# An antibody against a Lactococcus helix-turn-helix protein

Let's begin with a phenylalanine. It sits on a loop of our target, a helix-turn-helix domain-containing protein from Lactococcus, with a lysine and an arginine nearby: an oily ring in charged company.

Here is the target, possibly one domain of the full protein: MKKENIVNANNRELQNFREYKNYSRYEMATKLEFSKSMYEKIELGFRNPSYNFLLKLKESFPDFDINLLFS

And here is our starting antibody Fv: VH: QVQLVESGPGLVQPSQSLSITCTVSGFSLSDYLVHWVRQSPGKGLEWLGVIDTDGYIKYNAAFISRLSITKDNSKSQVFFKMNSLQPNDTAVYYCDRDDSDRDTPDYWGQGTLVTVSA VL: DVLMTQSPLSLPVSLGDQASISCRSSQTLVVSYGIVYLEWYLQKPGQSPKLLIYKNSNRDYGVPDRFSGSGSGTDFTLKISRVEAEDLGVYYCFQYYFLPNTFGGGTKLEIK

A model of the two together, with the target as the first chain:
Amino acid sequence: MKKENIVNANNRELQNFREYKNYSRYEMATKLEFSKSMYEKIELGFRNPSYNFLLKLKESFPDFDINLLFS
Amino acid sequence: QVQLVESGPGLVQPSQSLSITCTVSGFSLSDYLVHWVRQSPGKGLEWLGVIDTDGYIKYNAAFISRLSITKDNSKSQVFFKMNSLQPNDTAVYYCDRDDSDRDTPDYWGQGTLVTVSA
Amino acid sequence: DVLMTQSPLSLPVSLGDQASISCRSSQTLVVSYGIVYLEWYLQKPGQSPKLLIYKNSNRDYGVPDRFSGSGSGTDFTLKISRVEAEDLGVYYCFQYYFLPNTFGGGTKLEIK
């Protein structure tokens, strides 16, 4: 089995923002035009956000500081 | 009824590999994450890793070189394999279910004792 | 790794006493928006750990309201307002903000 599915980080800042806005993961995924499953993996730190994910995040939530995902 | 049951070898010789199967019932592995934790008298509780619904894994870096977690959703089984065991790897090994609503393990198996000969 | 230090290691009590168990993290667990990824578990003799408190202050289903979690920054506390026999065992704190997730060393609540 390849180890490319291994993630090295817990980054809870996106989860904190979503909970602060009082959105479910489903609602958040819908606003970003991603599947719930993909959104969950990114939020929970199992997948790194893609460039397209970051663009959608910046467009949909300009009040979120995307730099928190890279701390 | 949610249940997780760990099945392991009991006794392992030094330098050999450990394989444990976690069999779940009452829920689907396509909906829940599974964590692995061990408990030993010398080190207490240690978090080892977690596997997500699609097989993505986070490992504790201290174990990543010798630990592999996999699963088969259709068999309701999660597989734990750790190589190069030494006596200080003697512990009770647990699998536990993680619920995405609360982001916390909520149901633990009863654990399986693994003893590595001195 | 984030070190979780619990005190006391052993807490002898009489039934009906208030009990207070401390957990201190080596790094702040309080980040944006005040959400704290800290849990408390109880492990009774011969049993696996059972979740009591998640996200610092939320009781798990079926956990009596005599249990409460609080704290911020690096200092967190589990309080039991009136200890009952079923509360005896070892309490663990657990942080899941930083990778790897880490447990405290445990506090044994026991009858004196």

Every structure and binding effect we discuss is inferred by computation, with nothing measured. Antibody residues carry H: or L: for the heavy or light chain, target residues have no prefix, and numbering is sequential along each chain. A script picks mutations and applies them to the best design so far, the parent.

## CDR-H2 and the light-chain loops

At the outset, the heavy chain surrounds our phenylalanine, F46, and its neighbours K41 and R47. The light chain covers the stretch from N8 to Y20.

Our first design is H:G55F, at a CDR-H2 glycine with no lasting target contact. Predicted affinity stays about the same. The new ring finds no steady partner either, which probably explains why.

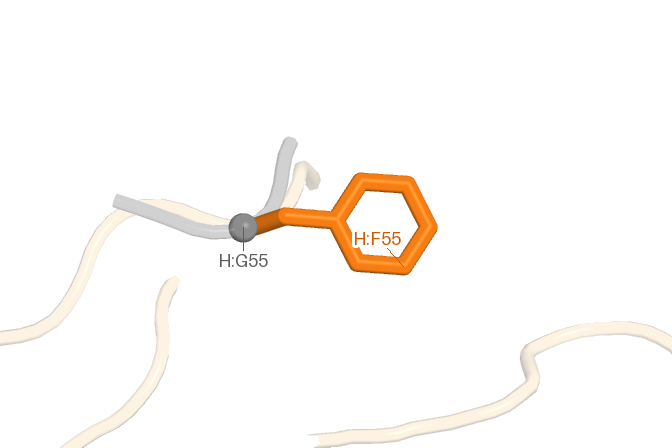
H:G55F, with the old residue gray and the new one orange; target residues, blue in close-ups, are too distant to appear here. These views use one predicted model apiece and draw its polar contacts as dashes; the description keeps to bonds found in a majority of the models.

Now take H:D54G, H:K58M, L:Y33Q and L:I35P together. In the parent, H:D54 pairs with K41, H:K58 hydrogen-bonds to N10 and the L44 backbone, L:Y33 lies across N16, F17 and Y20, and L:I35 touches N16. Per the model, binding moves downward. No reliable binding position emerges, so we cannot trace the loss to one mutation.

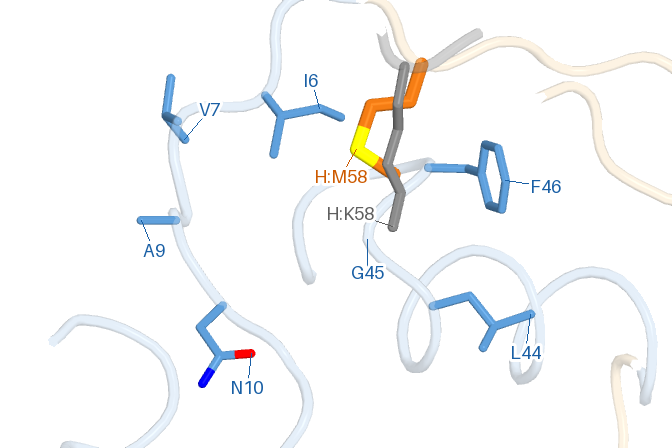
H:K58M, with target residues including N10, L44, G45 and F46.

Next is L:F98Y, at a CDR-L3 ring that just grazes N10. With this mutation, predicted binding holds roughly steady. Tyrosine also only grazes N10, so its hydroxyl seems to add little.

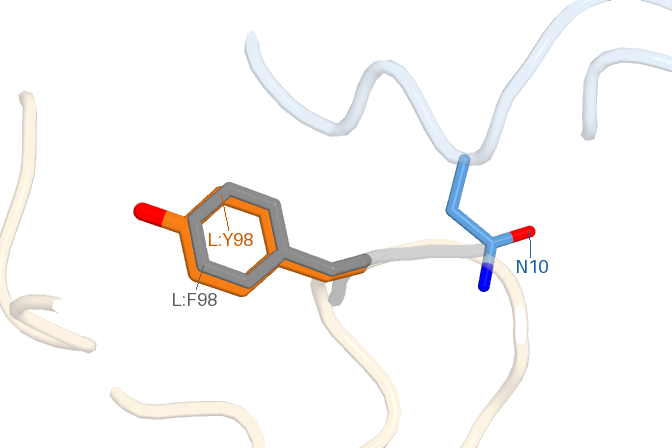
L:F98Y beside target N10.

What about L:I35T, at the CDR-L1 isoleucine resting against N16? When it is applied, contact with the target is expected to strengthen greatly. Threonine hydrogen-bonds to both N16 and E19. It branches like isoleucine but carries a hydroxyl, which probably suits this polar patch of helix better than plain hydrocarbon. This design becomes the parent.

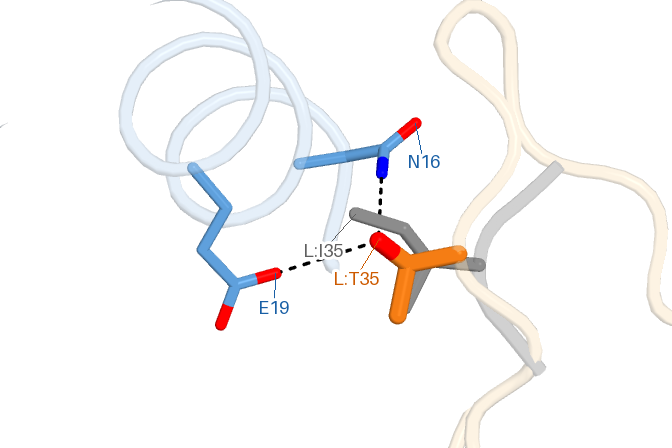
L:I35T with target N16 and E19.

## Around the F46 loop

We now combine H:G55Y, H:K58Y, L:S32Y and L:N101T. The glycine has no steady partner, but the others make hydrogen bonds: H:K58 to N10 and the L44 backbone, L:S32 to E13, and L:N101 to N10. Predicted affinity goes down sharply. The antibody shifts, with H:Y58 against N5 and F46, and L:Y32 against target L68. Those side-chain hydrogen bonds are gone, and the added rings apparently fail to compensate.

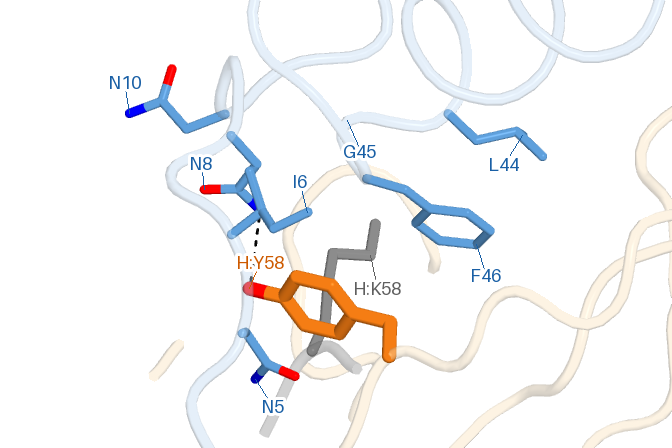
H:K58Y, with target residues including N5, N10, L44 and F46.

Consider H:L33V, H:D54S, H:I57Y and L:Y96F. Beforehand, H:L33 leans on F46, H:D54 pairs with K41, H:I57 skims I6 and F46, and the L:Y96 backbone bonds to N10 and R12. Modelled binding moves steeply downward. Valine hardly reaches F46, serine offers K41 only a hydrogen bond, H:Y57 meets N5, and L:F96 keeps R12 but loses N10. The missing salt bridge may matter, though nothing isolates it.

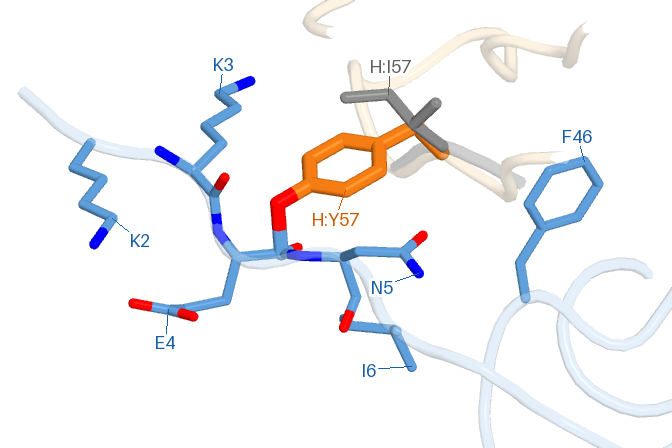
H:I57Y, with target residues including N5, I6 and F46.

Then comes H:Y56D, replacing a ring that touches N5, K41, F46 and R47. Introduced into the parent, it leaves predicted binding about level. Aspartate forms salt bridges with K41 and R47 and still touches F46. This looks like an even trade of aromatic surface for charge pairing, and the parent stays.

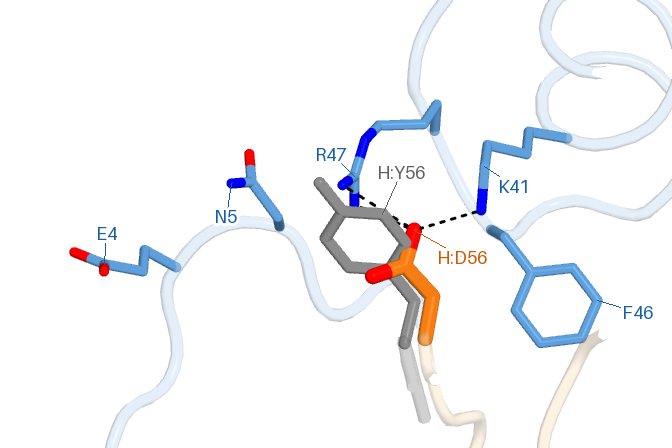
H:Y56D among target N5, K41, F46 and R47.

## CDR-H3, CDR-L3 and the target's arginines

H:S100T changes a residue whose backbone hydrogen-bonds to R25. Contact with the target is expected to persist essentially unchanged. Threonine adds a touch on L44 and keeps the backbone bond, which presumably works with either side chain.

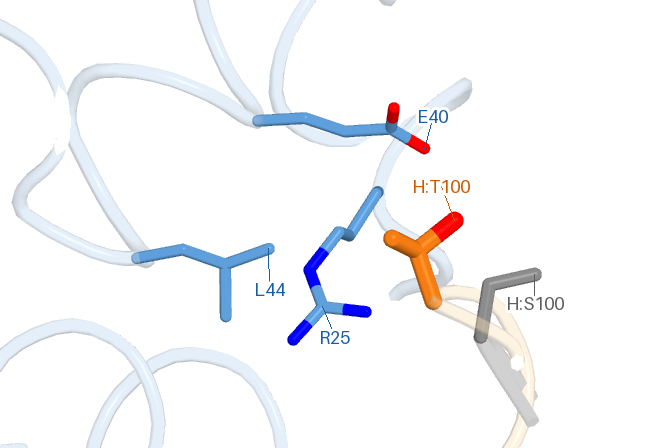
H:S100T with target R25, E40 and L44.

Now try H:D103Y, L:S32P, L:Y33S and L:Y97F. H:D103 bonds to Q15 and pairs with R25, L:S32 and L:Y97 both hydrogen-bond to E13, and L:Y33 covers N16, F17 and Y20. Predicted affinity drops a long way, and the complex cannot be modelled with confidence. Removing so many interacting side chains at once is a plausible cause.

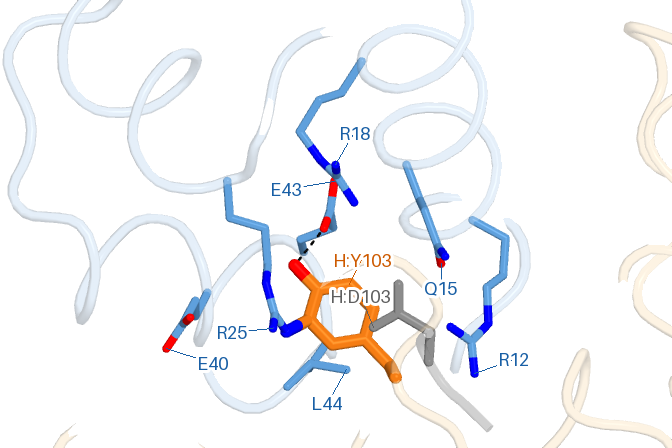
H:D103Y, with target residues including R12, Q15 and R25.

L:Y96T changes a tyrosine that holds N10 and R12 through its backbone. Per the model, binding moves neither clearly up nor down. Threonine preserves both bonds and adds one to R12, suggesting that the backbone matters more here than the ring. Our parent still carries only L:I35T.

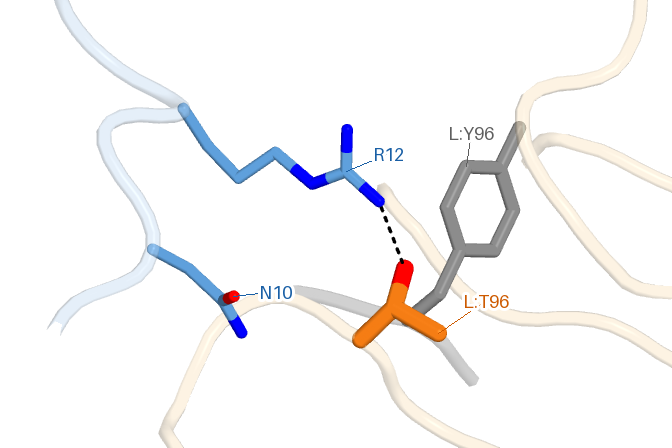
L:Y96T with target N10 and R12.

## The aromatic patches at F46 and F17

Next we have H:D52G, L:Y37N, L:K55R and L:N101P. H:D52 sits against F46, L:Y37 contacts R12, Q15, N16 and E19, L:K55 pairs with E19, and L:N101 bonds to N10. With these in the parent, predicted binding declines severely. There is no trustworthy arrangement to inspect; glycine and proline could disturb the loops, but that is conjecture.

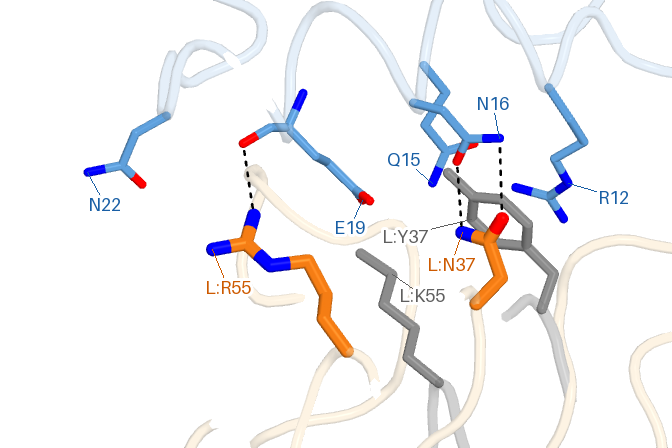
L:Y37N and L:K55R, with target residues including R12, Q15, N16 and E19.

Take H:D52F alone, at that same aspartate beside F46. Contact with the target is expected to weaken greatly. The new ring lies against E40 and L44 instead of F46, while H:L33 loses F46 and H:D54 no longer nestles against K41. I infer that aspartate fits this spot closely, and that replacing it unsettles its neighbours.

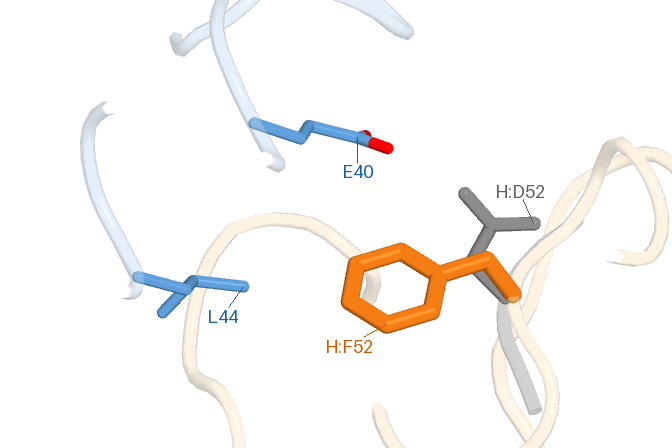
H:D52F with target E40 and L44, the old binder superimposed on the new pose.

Now combine H:D52E, H:I57L, H:S100T and L:Y33T. The original residues respectively touch F46, brush I6 and F46, bond to R25, and cover N16, F17 and Y20. Predicted affinity falls heavily, with no dependable placement of the antibody. H:S100T is neutral alone, so suspicion falls on the others, especially the closely engaged H:52 and L:33.

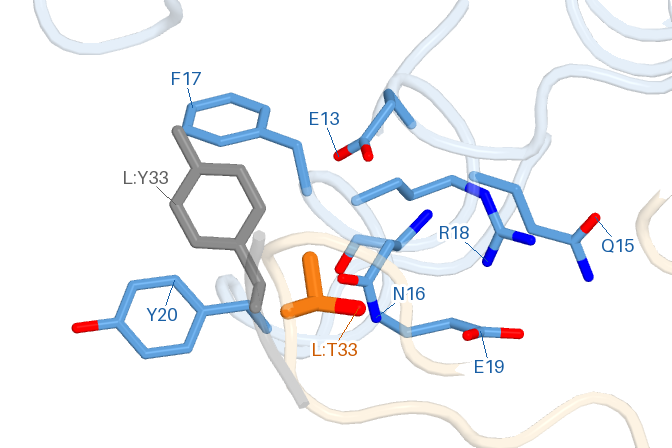
L:Y33T overlaid on the earlier design's pose, with target residues including N16, F17 and Y20.

L:Y33R changes only that tyrosine over N16, F17 and Y20. Modelled binding moves downward. Arginine still reaches N16 and Y20 but loses F17, and the loop's backbone bonds to N16 disappear. The tyrosine ring probably both covers the aromatic patch and helps seat CDR-L1.

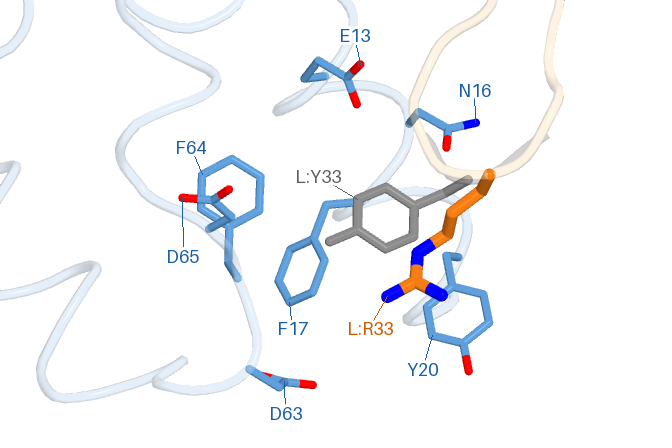
L:Y33R, with target residues including N16, F17, Y20 and F64.

Here are H:D52I, H:Y59F, H:S100G and L:Y96F. H:D52 touches F46, H:Y59 touches K3 and I6, and the other two make backbone bonds, H:S100 to R25 and L:Y96 to N10 and R12. Once they are introduced, predicted binding declines. Isoleucine meets E40 and F46, but H:L33 and H:V50 both lose F46, and L:Y97 loses its bond to E13. A disturbed fit around F46 may again contribute.

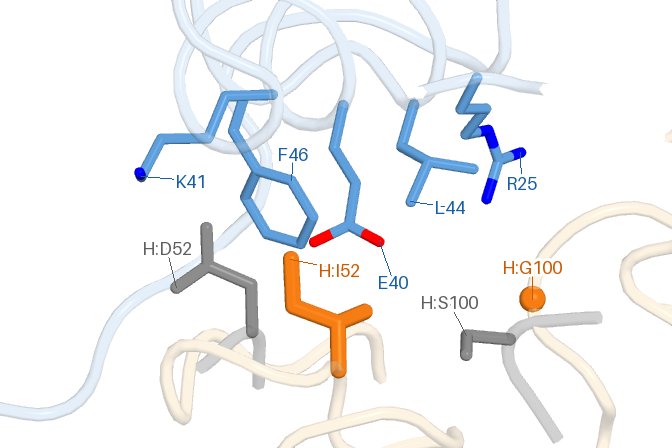
H:D52I and H:S100G with target R25, E40, K41, L44 and F46.

## The charged flanks and the rim of F46

Consider H:Y56D, L:V31A, L:N58K and L:Y97K. H:Y56 lies against N5, K41, F46 and R47, L:V31 touches E13 and N16, L:N58 has no steady partner, and L:Y97 touches R12 and hydrogen-bonds to E13. Contact with the target is expected to strengthen, and all four pass into the parent.

H:D56 pairs with K41 and R47, while L:K97 pairs with E13 and bonds to the N11 backbone. L:A31 keeps N16, and L:K58 remains unengaged. Matching charges on both flanks is an attractive explanation, but H:Y56D is neutral alone, and no single mutation can take the credit.

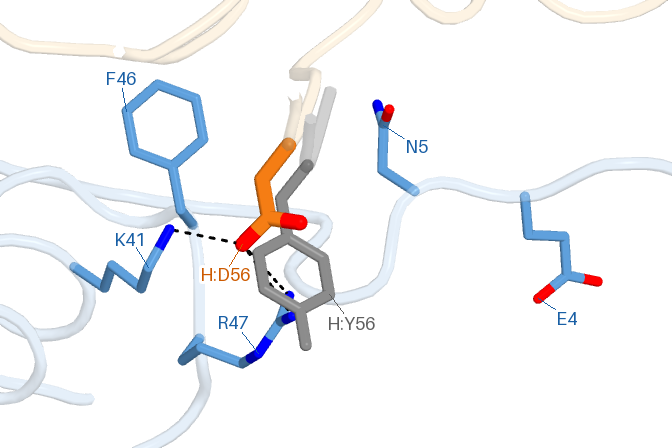
H:Y56D with target E4, N5, K41, F46 and R47.

On this parent we try H:D52Y, L:Y33H, L:Y37G and L:F98L. H:D52 now pairs with K41 besides touching F46, L:Y33 extends its patch to F64, L:Y37 rests on R12 and N16, and L:F98 meets N11. Predicted affinity goes down steeply. Without a credible pose, we can only suspect the combined disruption of both aromatic patches.

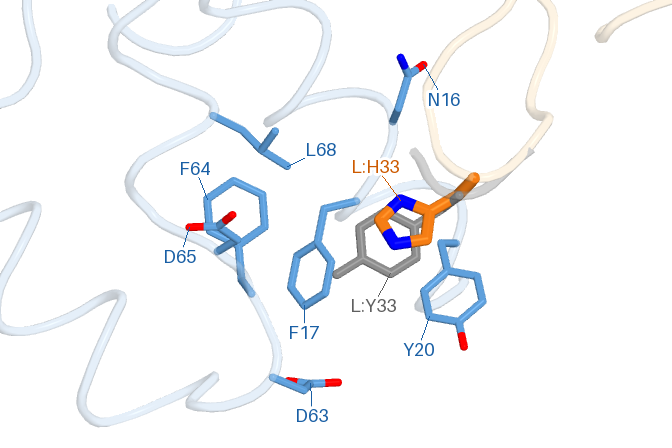
L:Y33H, with target residues including N16, F17, Y20 and F64.

H:L33N replaces the CDR-H1 leucine leaning on F46. Per the model, binding moves upward, and this becomes the parent. Asparagine scarcely reaches F46. Meanwhile the H:D101 backbone gains bonds to Q15 and R25, and H:D103 loses its salt bridge to R25. The local contact does not explain the gain; perhaps asparagine in particular lets CDR-H3 settle differently.

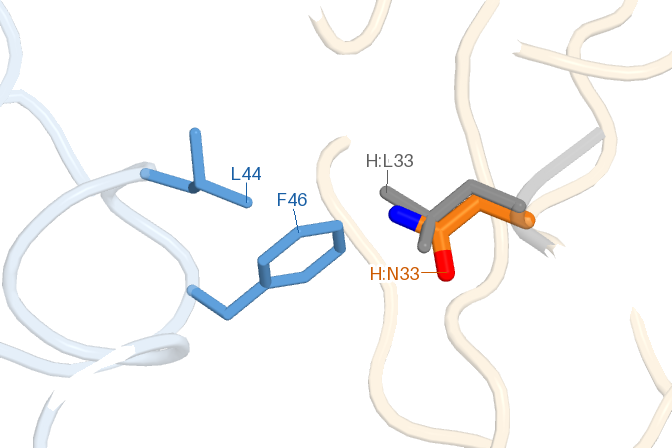
H:L33N beside target L44 and F46.

## The whole interface

That last design is our best, with a confidently modelled interface and predicted binding far better than at the start. It carries H:L33N, H:Y56D, L:V31A, L:I35T, L:N58K and L:Y97K.

Here is its sequence: VH: QVQLVESGPGLVQPSQSLSITCTVSGFSLSDYNVHWVRQSPGKGLEWLGVIDTDGDIKYNAAFISRLSITKDNSKSQVFFKMNSLQPNDTAVYYCDRDDSDRDTPDYWGQGTLVTVSA VL: DVLMTQSPLSLPVSLGDQASISCRSSQTLVASYGTVYLEWYLQKPGQSPKLLIYKNSKRDYGVPDRFSGSGSGTDFTLKISRVEAEDLGVYYCFQYKFLPNTFGGGTKLEIK

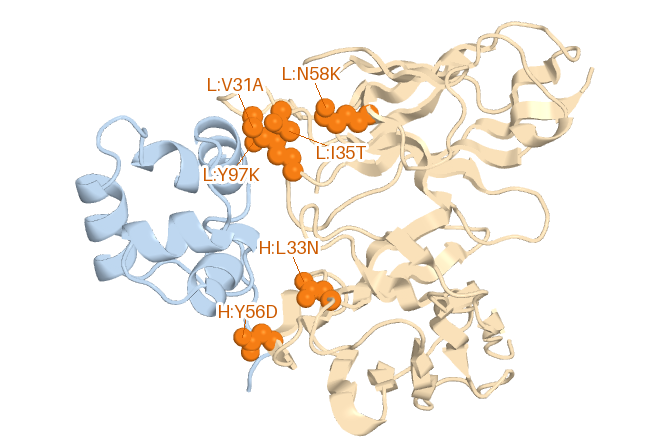
The final complex, with the target pale blue, the binder pale orange, and side chains that differ from the start as orange spheres.

So what does this target want? Along the N16 helix, the predictions favor a small hydrogen-bonding threonine at L:35, the largest single-mutation gain, and a tyrosine at L:33 covering F17 and Y20. The favored design also offers E13 a serine at L:32 and a lysine at L:97, and E19 a lysine at L:55, although these positions are only tested in groups.

Around F46, the predictions favor aspartate at H:52 and asparagine over leucine at H:33. H:V50 and H:K58 flank the ring, while aspartates at H:54 and H:56 answer the charges of K41 and R47, with tyrosine doing about as well at H:56 when compared alone. H:100 and L:96 hold R25 and R12 through their backbones, and each tolerates threonine.

Finally, the predictions argue against a bulky ring at H:52, against giving up the ring at L:33, and against stripping several polar contacts at once. Even beside our phenylalanine, they favor compact polar side chains at H:33 and H:52 over the oilier alternatives tried.